The target, a methylated-DNA-[protein]-cysteine S-methyltransferase DNA binding domain-containing protein from the Terrabacteria group: MTNCIFLIPSFVRPARLVRRVRYVRGWRLFVARVHALVCAVPKGRVVTYGQIARLAGRPRAAREVGWIAHAGGDGIPWQRVVNRTGGLASGYSGGRTGHRRALARDGVRAGSEDRVDLSAYQWWPDHQTARCLGLPQEAMAALAAPANRVRQAAGRRR

The starting design, a 65-residue minibinder: KSAEYLERFLELQVDLFPIVQEARKSIKSEEEFNEKKKELAREFLKEQGAEEYTKDIISVLMADY

Modelled complex:
Amino acid sequence: MTNCIFLIPSFVRPARLVRRVRYVRGWRLFVARVHALVCAVPKGRVVTYGQIARLAGRPRAAREVGWIAHAGGDGIPWQRVVNRTGGLASGYSGGRTGHRRALARDGVRAGSEDRVDLSAYQWWPDHQTARCLGLPQEAMAALAAPANRVRQAAGRRR
Amino acid sequence: KSAEYLERFLELQVDLFPIVQEARKSIKSEEEFNEKKKELAREFLKEQGAEEYTKDIISVLMADY
Repeated sequence: MTNCIFLIPSFVRPARLVRRVRYVRGWRLFVARVHALVCAVPKGRVVTYGQIARLAGRPRAAREVGWIAHAGGDGIPWQRVVNRTGGLASGYSGGRTGHRRALARDGVRAGSEDRVDLSAYQWWPDHQTARCLGLPQEAMAALAAPANRVRQAAGRRR
Repeated sequence: KSAEYLERFLELQVDLFPIVQEARKSIKSEEEFNEKKKELAREFLKEQGAEEYTKDIISVLMADY
């Protein structure tokens, strides 16, 4: 049963927005955290979509981080975000080739198959940075939970 | 992209994604599912009068995050 209320956009907006306003409000905080986290990634380092989602308080929302990255944003270093295996984004400006070039300007070398070596380049904020960014408790738990970061600290350079 | 574009893009994704996930339940072949995702996206965007978003929507549907 389709109605014809599309002829009155302003009335459609209030009714259509009830669920969208709640989604957008919680979403707005998530987007802000994602932007702040990506802006905090140092030149020469990368993060994954899933890592950012966890730190921003929605651990199952890697796909949504990808949506935000695809939409872009001035001055945000989206080239520093790669997939869970270090793979480059076909949806990046100029495709994977453009993503590879942008990473190269950062000093990050993508290897064969357009993948960045996460063991060499993956970055996690320290607790001070996480607090300054106002990240949620789930992020603080994620920083503590990856015991691999502690076990690998002696071999880390960058 | 403008703030209006981002908001519309995200709204479309929120509405489209459950449709795509429902199709996952009945399609186990990855190749068949990839083609079904594109079909569903095109049909949905046509219904929404939002066909200008087709390239961007399909790009994120096909991406591996």

The site centred on a target helix carrying Arg63, Trp67, His70 and Ala71. The binder's first helix lay against it through Leu6, Phe9, Leu10, Gln13 and Phe17, while its third helix contributed Asp56 and Val60. On one flank, binder Val14 and Asp15 met the target's Tyr23 and Arg20, respectively. On another, the binder's C-terminal tail reached a target loop containing Asn83 and Arg84.

Every structure and binding effect here was computed rather than measured, so each is at best a reasonable guess. Variants were built on, and compared with, the best sequence so far, called the working design.

## Tyr65Asp

Tyr65, at the tip of the binder's tail, rested against the target's Tyr49, Arg63 and Gly66 and shared a backbone hydrogen bond with Arg84. With aspartate there, predicted affinity was far lower than for the starting design. The variant could not be placed on the target with confidence. A short, charged side chain probably could not replace the broad ring that anchored the tail.

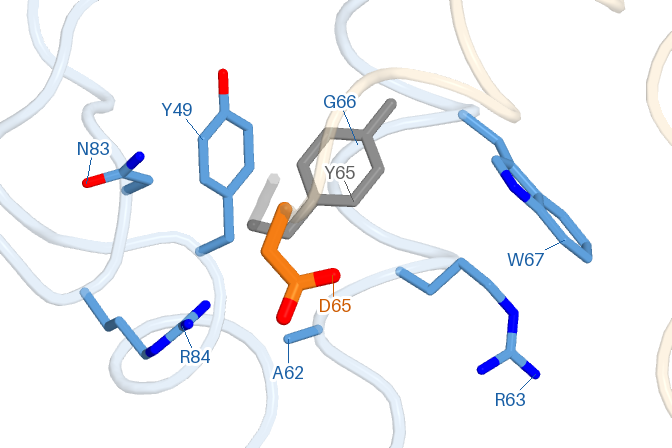
Tyr65Asp laid onto the earlier design's pose, with the old side chain gray, the new one orange, and target residues including Tyr49, Arg63, Gly66 and Arg84 blue. Only one of the repeated predictions is pictured each time, with dashes for its possible hydrogen bonds; the text follows the consensus of the predictions, so the two can differ.

## Gln13Met

Gln13, in the binder's first helix, lay against the target's Trp67. Swapping it for methionine was a probable improvement in modelled binding, and this became the working design. Met13 touched the same tryptophan, and the binder's pose shifted. A flexible, nonpolar side chain likely suits the indole ring better than a polar amide does.

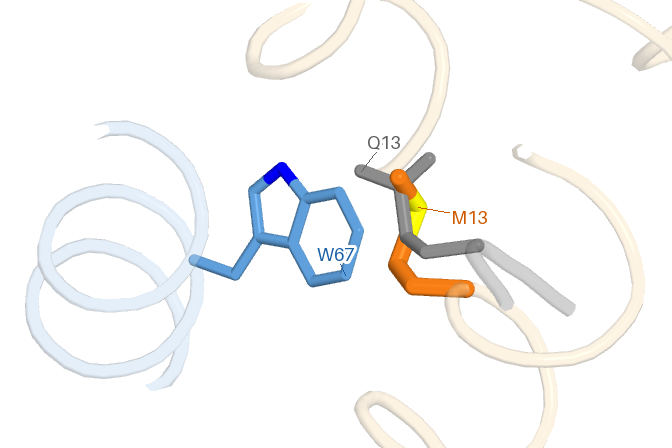
Gln13Met beside the target's Trp67.

## Phe9Trp

One helical turn away, binder Phe9 now contacted the target's Trp67, His70 and Ala71. The tryptophan variant was predicted to be a worse binder than the working design. No reliable pose emerged, so its contacts are unknown, but the larger ring may have been hard to fit among those residues.

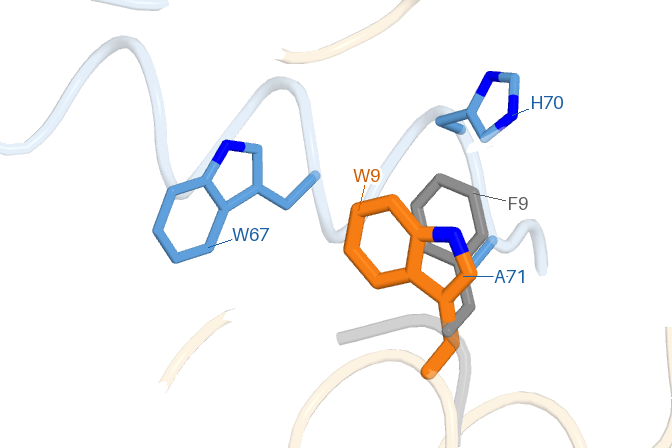
Phe9Trp with target residues Trp67, His70 and Ala71.

## Phe9Leu

Leucine offered a smaller hydrophobic group in place of the ring that met the target's Trp67, His70 and Ala71. Computed affinity was lower than with phenylalanine. Leu9 only grazed Trp67 and Ala71 and no longer reached His70, suggesting that hydrophobicity without the ring's reach was not enough.

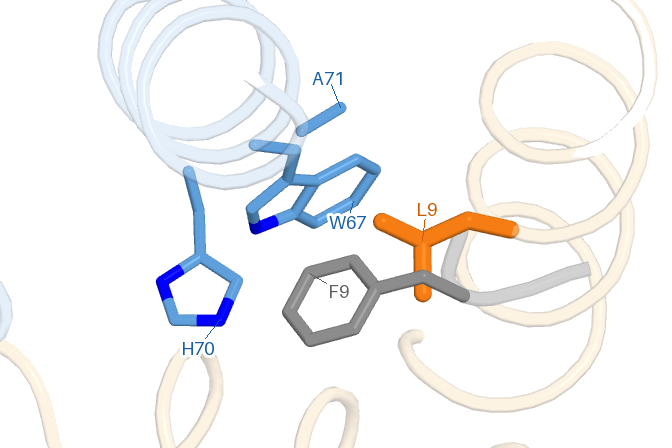
Phe9Leu shown with the target's Trp67, His70 and Ala71.

## Ala63Glu

Ala63, in the binder's tail, had no consistent contact with the target. Glutamate brought a likely gain in predicted binding and joined Met13 in the working design. Glu63 lay against the target's Ala89 and Ser90, hydrogen bonding to the Ser90 side chain and to the backbone of Ser90 and Gly91. A carboxylate readily accepts bonds from hydroxyls and backbone amides, which probably gave the tail an extra foothold.

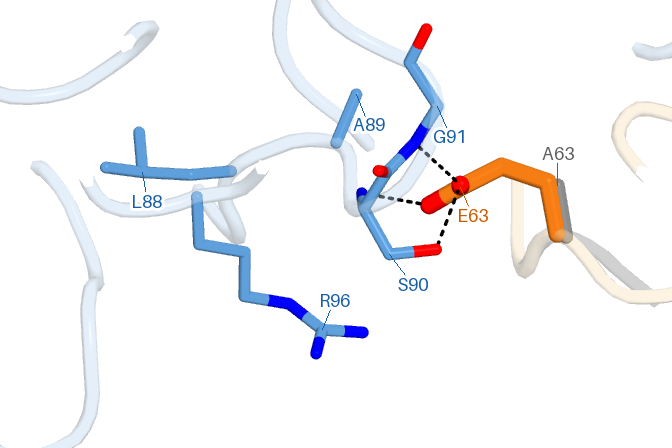
Ala63Glu with the target loop from Leu88 to Gly91, and Arg96.

## Leu10Pro

This swap put proline into the binder's first helix, where Leu10 nestled against the target's Trp27, Trp67 and Ile68. The variant was expected to bind less well than the working design. Pro10 kept only the Trp27 contact, although binder Tyr5 now touched target Ala71. Lost hydrophobic packing and proline's tendency to disrupt helices could both have contributed.

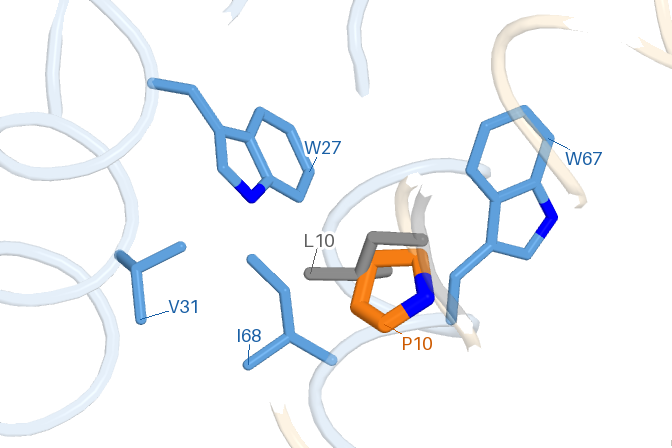
Leu10Pro among target residues Trp27, Val31, Trp67 and Ile68.

## Glu63Gln

Binder Glu63 held the target's Ala89, Ser90 and Gly91, and glutamine offered a similar shape without the charge. Predicted affinity fell below that of the working design. Gln63 still touched Ala89 and bonded to the Ser90 side chain and Gly91 backbone, but lost its packing against Ser90 and the bond to that residue's backbone. The loop seems to prefer two acceptor oxygens to an amide's one.

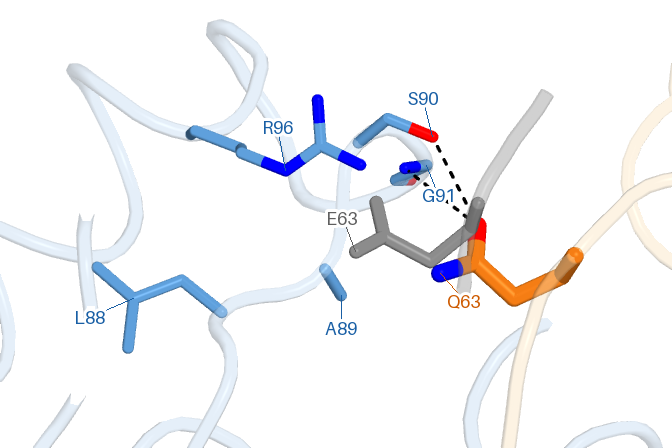
Glu63Gln beside the target's Ala89, Ser90 and Gly91.

## Glu63Asn

Asparagine, both neutral and shorter, replaced the same glutamate at the target's Ala89 to Gly91 loop. The result was a probable impairment in computed binding. Asn63 kept only a hydrogen bond to Ser90, and binder Tyr65 lost its backbone bond with target Arg84. The shorter side chain may have been unable to engage the loop without disturbing the tail.

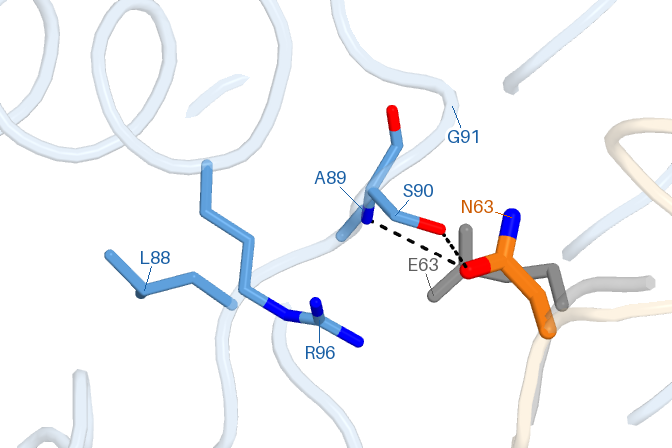
Glu63Asn with target residues Ala89, Ser90 and Gly91.

## Asp56Tyr

Asp56, in the binder's third helix, both touched and hydrogen bonded to the target's His70. The tyrosine variant was modelled as a far worse binder than the working design. Tyr56 still leaned on His70, but the hydrogen bond was gone. That polar pairing probably mattered, though the ring's bulk may have added to the cost.

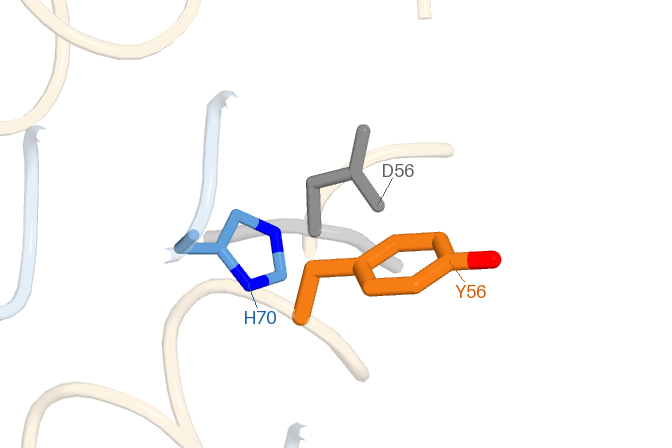
Asp56Tyr next to the target's His70.

## Phe9Gln

In the current working design, binder Phe9 sat against the target's Trp67 and His70. With glutamine in its place, expected affinity was much lower. Gln9 made no lasting contact with the target, presumably because a flexible, polar side chain gains little from this aromatic patch.

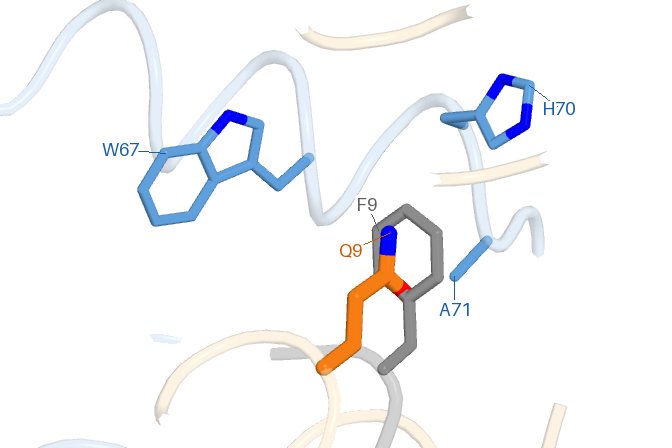
Phe9Gln with the target's Trp67, His70 and Ala71.

## Phe9Val

Valine put a short, branched hydrophobic group where Phe9 had met the target's Trp67 and His70. The prediction pointed to impaired binding. Val9 had no stable target contact either, most likely because it was too short to span the gap.

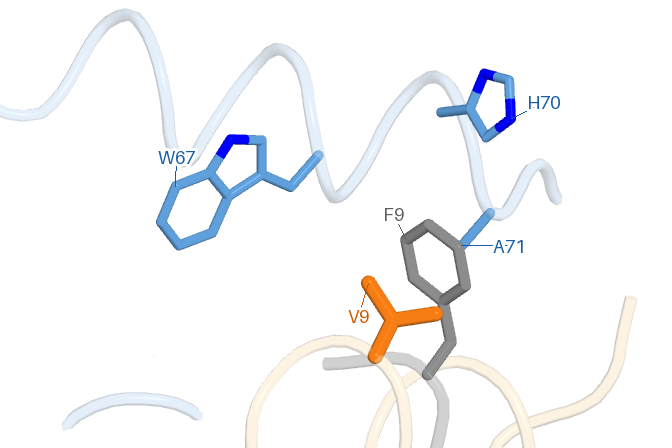
Phe9Val alongside target residues Trp67, His70 and Ala71.

## Glu63Trp

Here a large aromatic residue replaced binder Glu63, the hydrogen bond partner of the target's Ser90 and Gly91. This variant was predicted to be a weaker binder than the working design. Trp63 spread across the target's Tyr49, Asn83, Gly87, Leu88, Ala89 and Arg96, and binder Tyr65 picked up target Ala62. However, the glutamate's hydrogen bonds disappeared, as did a salt bridge from binder Glu7 to target Arg28. Broader contact apparently did not repay those polar losses.

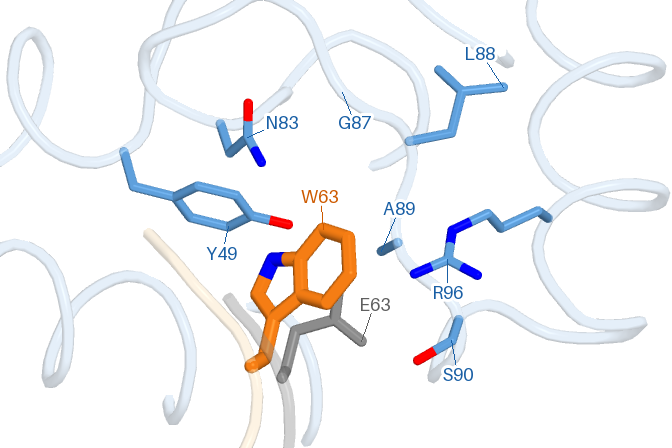
Glu63Trp with target residues including Tyr49, Asn83, Leu88, Ala89 and Arg96.

## Phe17Gly

Phe17, further along the binder's first helix, covered the target's Arg63 and Trp67. Swapping it for glycine lowered modelled affinity. Gly17 made no persistent contact with the target. The missing ring is the simplest explanation, and glycine may also have loosened the helix.

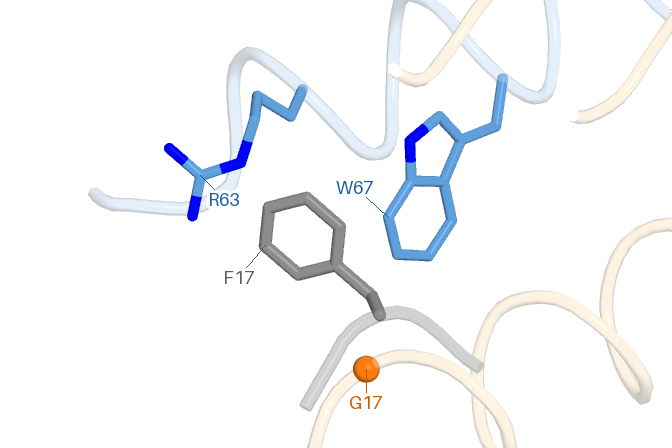
Phe17Gly with the target's Arg63 and Trp67.

## Leu6Arg

Leu6, near the start of the binder's first helix, touched only Ala71 on the target. Arginine gave a large predicted improvement and was carried forward. Arg6 kept that contact and extended to target Gly72, while binder Asp15 gained a salt bridge with target Arg19. Arginine's long stem may preserve the packing while its charged tip suits the edge of the site, though no salt bridge from Arg6 itself appeared to explain so large a gain.

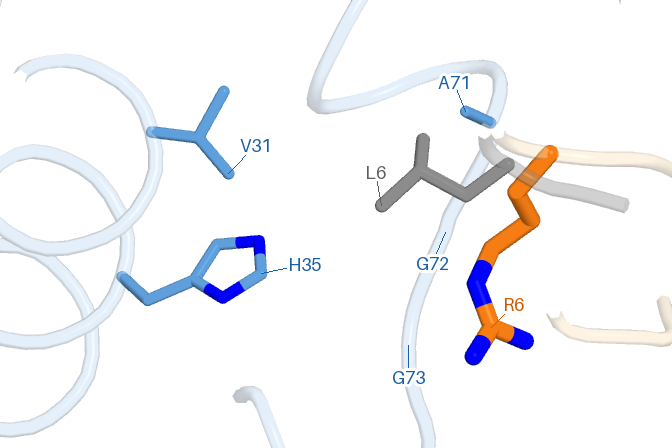
Leu6Arg with target residues Val31, His35, Ala71, Gly72 and Gly73.

## Phe17Trp

This swap enlarged the binder ring that lay against the target's Arg63 and Trp67. The variant was computed to be a better binder and became the working design. Trp17 kept both partners, and the salt bridge between binder Asp15 and target Arg19 dropped away. The wider indole plausibly offers more surface to both neighbours, and its electron-rich face generally pairs well with arginine.

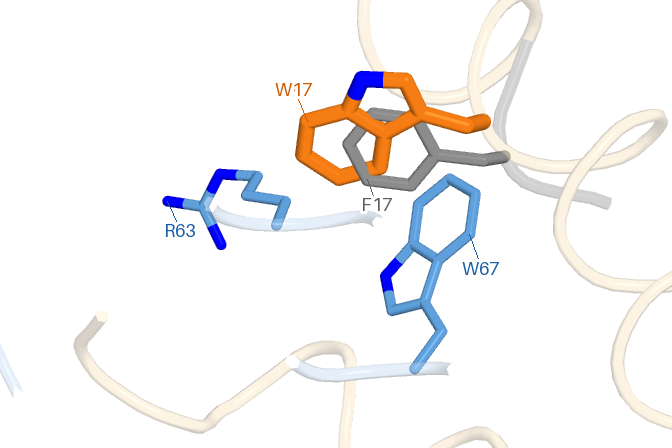
Phe17Trp beside target residues Arg63 and Trp67.

## Val60Ile

Val60, in the binder's third helix, fitted against the target's Trp67 and His70, and isoleucine added a single carbon. Predicted affinity was far lower than for the working design. Ile60 touched the same residues, so the contacts do not explain the drop. There may simply have been no room to spare.

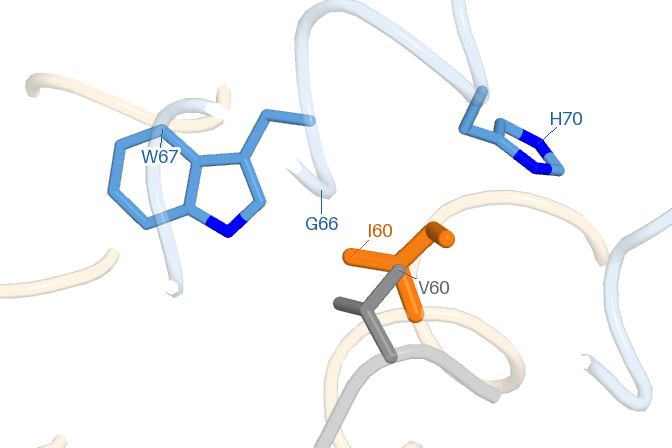
Val60Ile with the target's Gly66, Trp67 and His70.

## Val14Glu

Val14, in the binder's first helix, rested on the target's Tyr23 and Trp27. Glutamate was a probable setback for modelled binding. Glu14 retained Tyr23 but lost Trp27, suggesting that these aromatic residues prefer a nonpolar neighbour to a carboxylate.

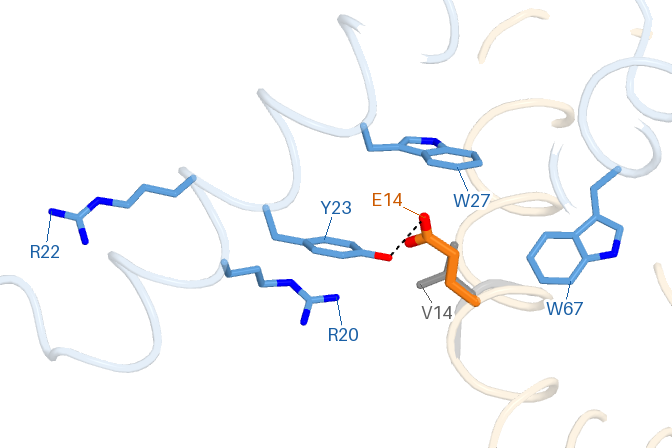
Val14Glu among target residues Arg20, Arg22, Tyr23, Trp27 and Trp67.

## Phe9Trp on a different background

Binder Phe9, touching the target's Trp67, His70 and Ala71, was again swapped for tryptophan, now with Arg6, Trp17 and Glu63 in the binder. The variant was predicted to bind far less well than the working design.

Trp9 contacted His70 and Ala71 and hydrogen bonded to the Trp67 backbone. Elsewhere, binder Asp56, Glu63 and Asp64 lost hydrogen bonds to the target's His70, Gly91 and Asn83, respectively. Accommodating the larger ring probably nudged the third helix and tail out of place.

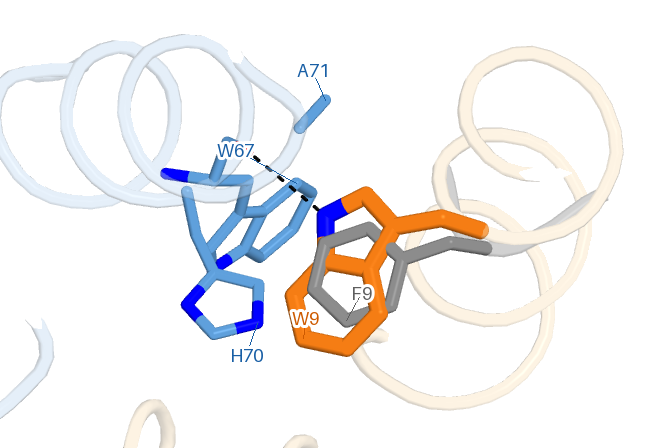
Phe9Trp shown with the target's Trp67, His70 and Ala71.

## What this target wants from a binder

The best design overall combined Leu6Arg, Gln13Met, Phe17Trp and Ala63Glu: KSAEYRERFLELMVDLWPIVQEARKSIKSEEEFNEKKKELAREFLKEQGAEEYTKDIISVLMEDY

It had a confidently modelled interface and was predicted to bind far better than the starting design.

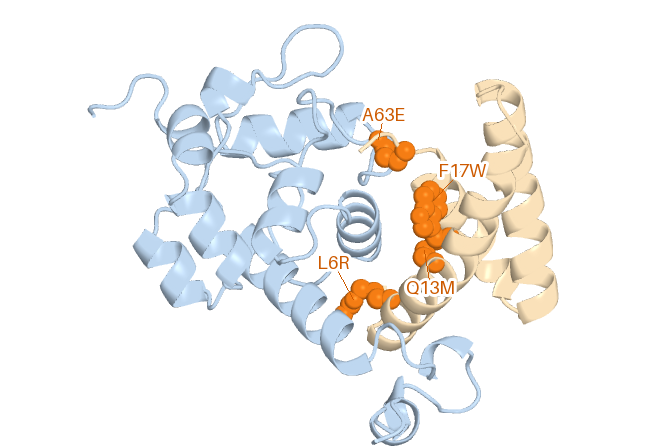
The whole final complex, with the target pale blue, the binder pale orange, and side chains that differ from the start as orange spheres.

The predictions favor a closely fitted hydrophobic cluster around the target's Trp67, built from binder Phe9, Leu10, Met13, Trp17 and Val60, with a nonpolar Val14 against the target's Tyr23 and Trp27. Size preferences were local. Position 17 benefited from a larger ring, whereas phenylalanine beat every alternative tried at position 9.

Around that core, they favor specific polar partners: binder Asp56 for target His70, and Glu63, with both its length and its charge, for the target's Ser90 and Gly91. They also favor a long Arg6 reaching from target Ala71 to Gly73, and an aromatic Tyr65 anchoring the tail. Binder Asp15 and Asp64 formed salt bridges with target Arg20 and Arg84, but neither was varied.

The predictions argue against extra bulk at binder positions 9 and 60, proline at 10, glycine at 17, and acidic residues at 14 or 65. They also discourage trading the hydrogen bonds at 56 or 63 for aromatic surface, even when the new ring touches more of the target.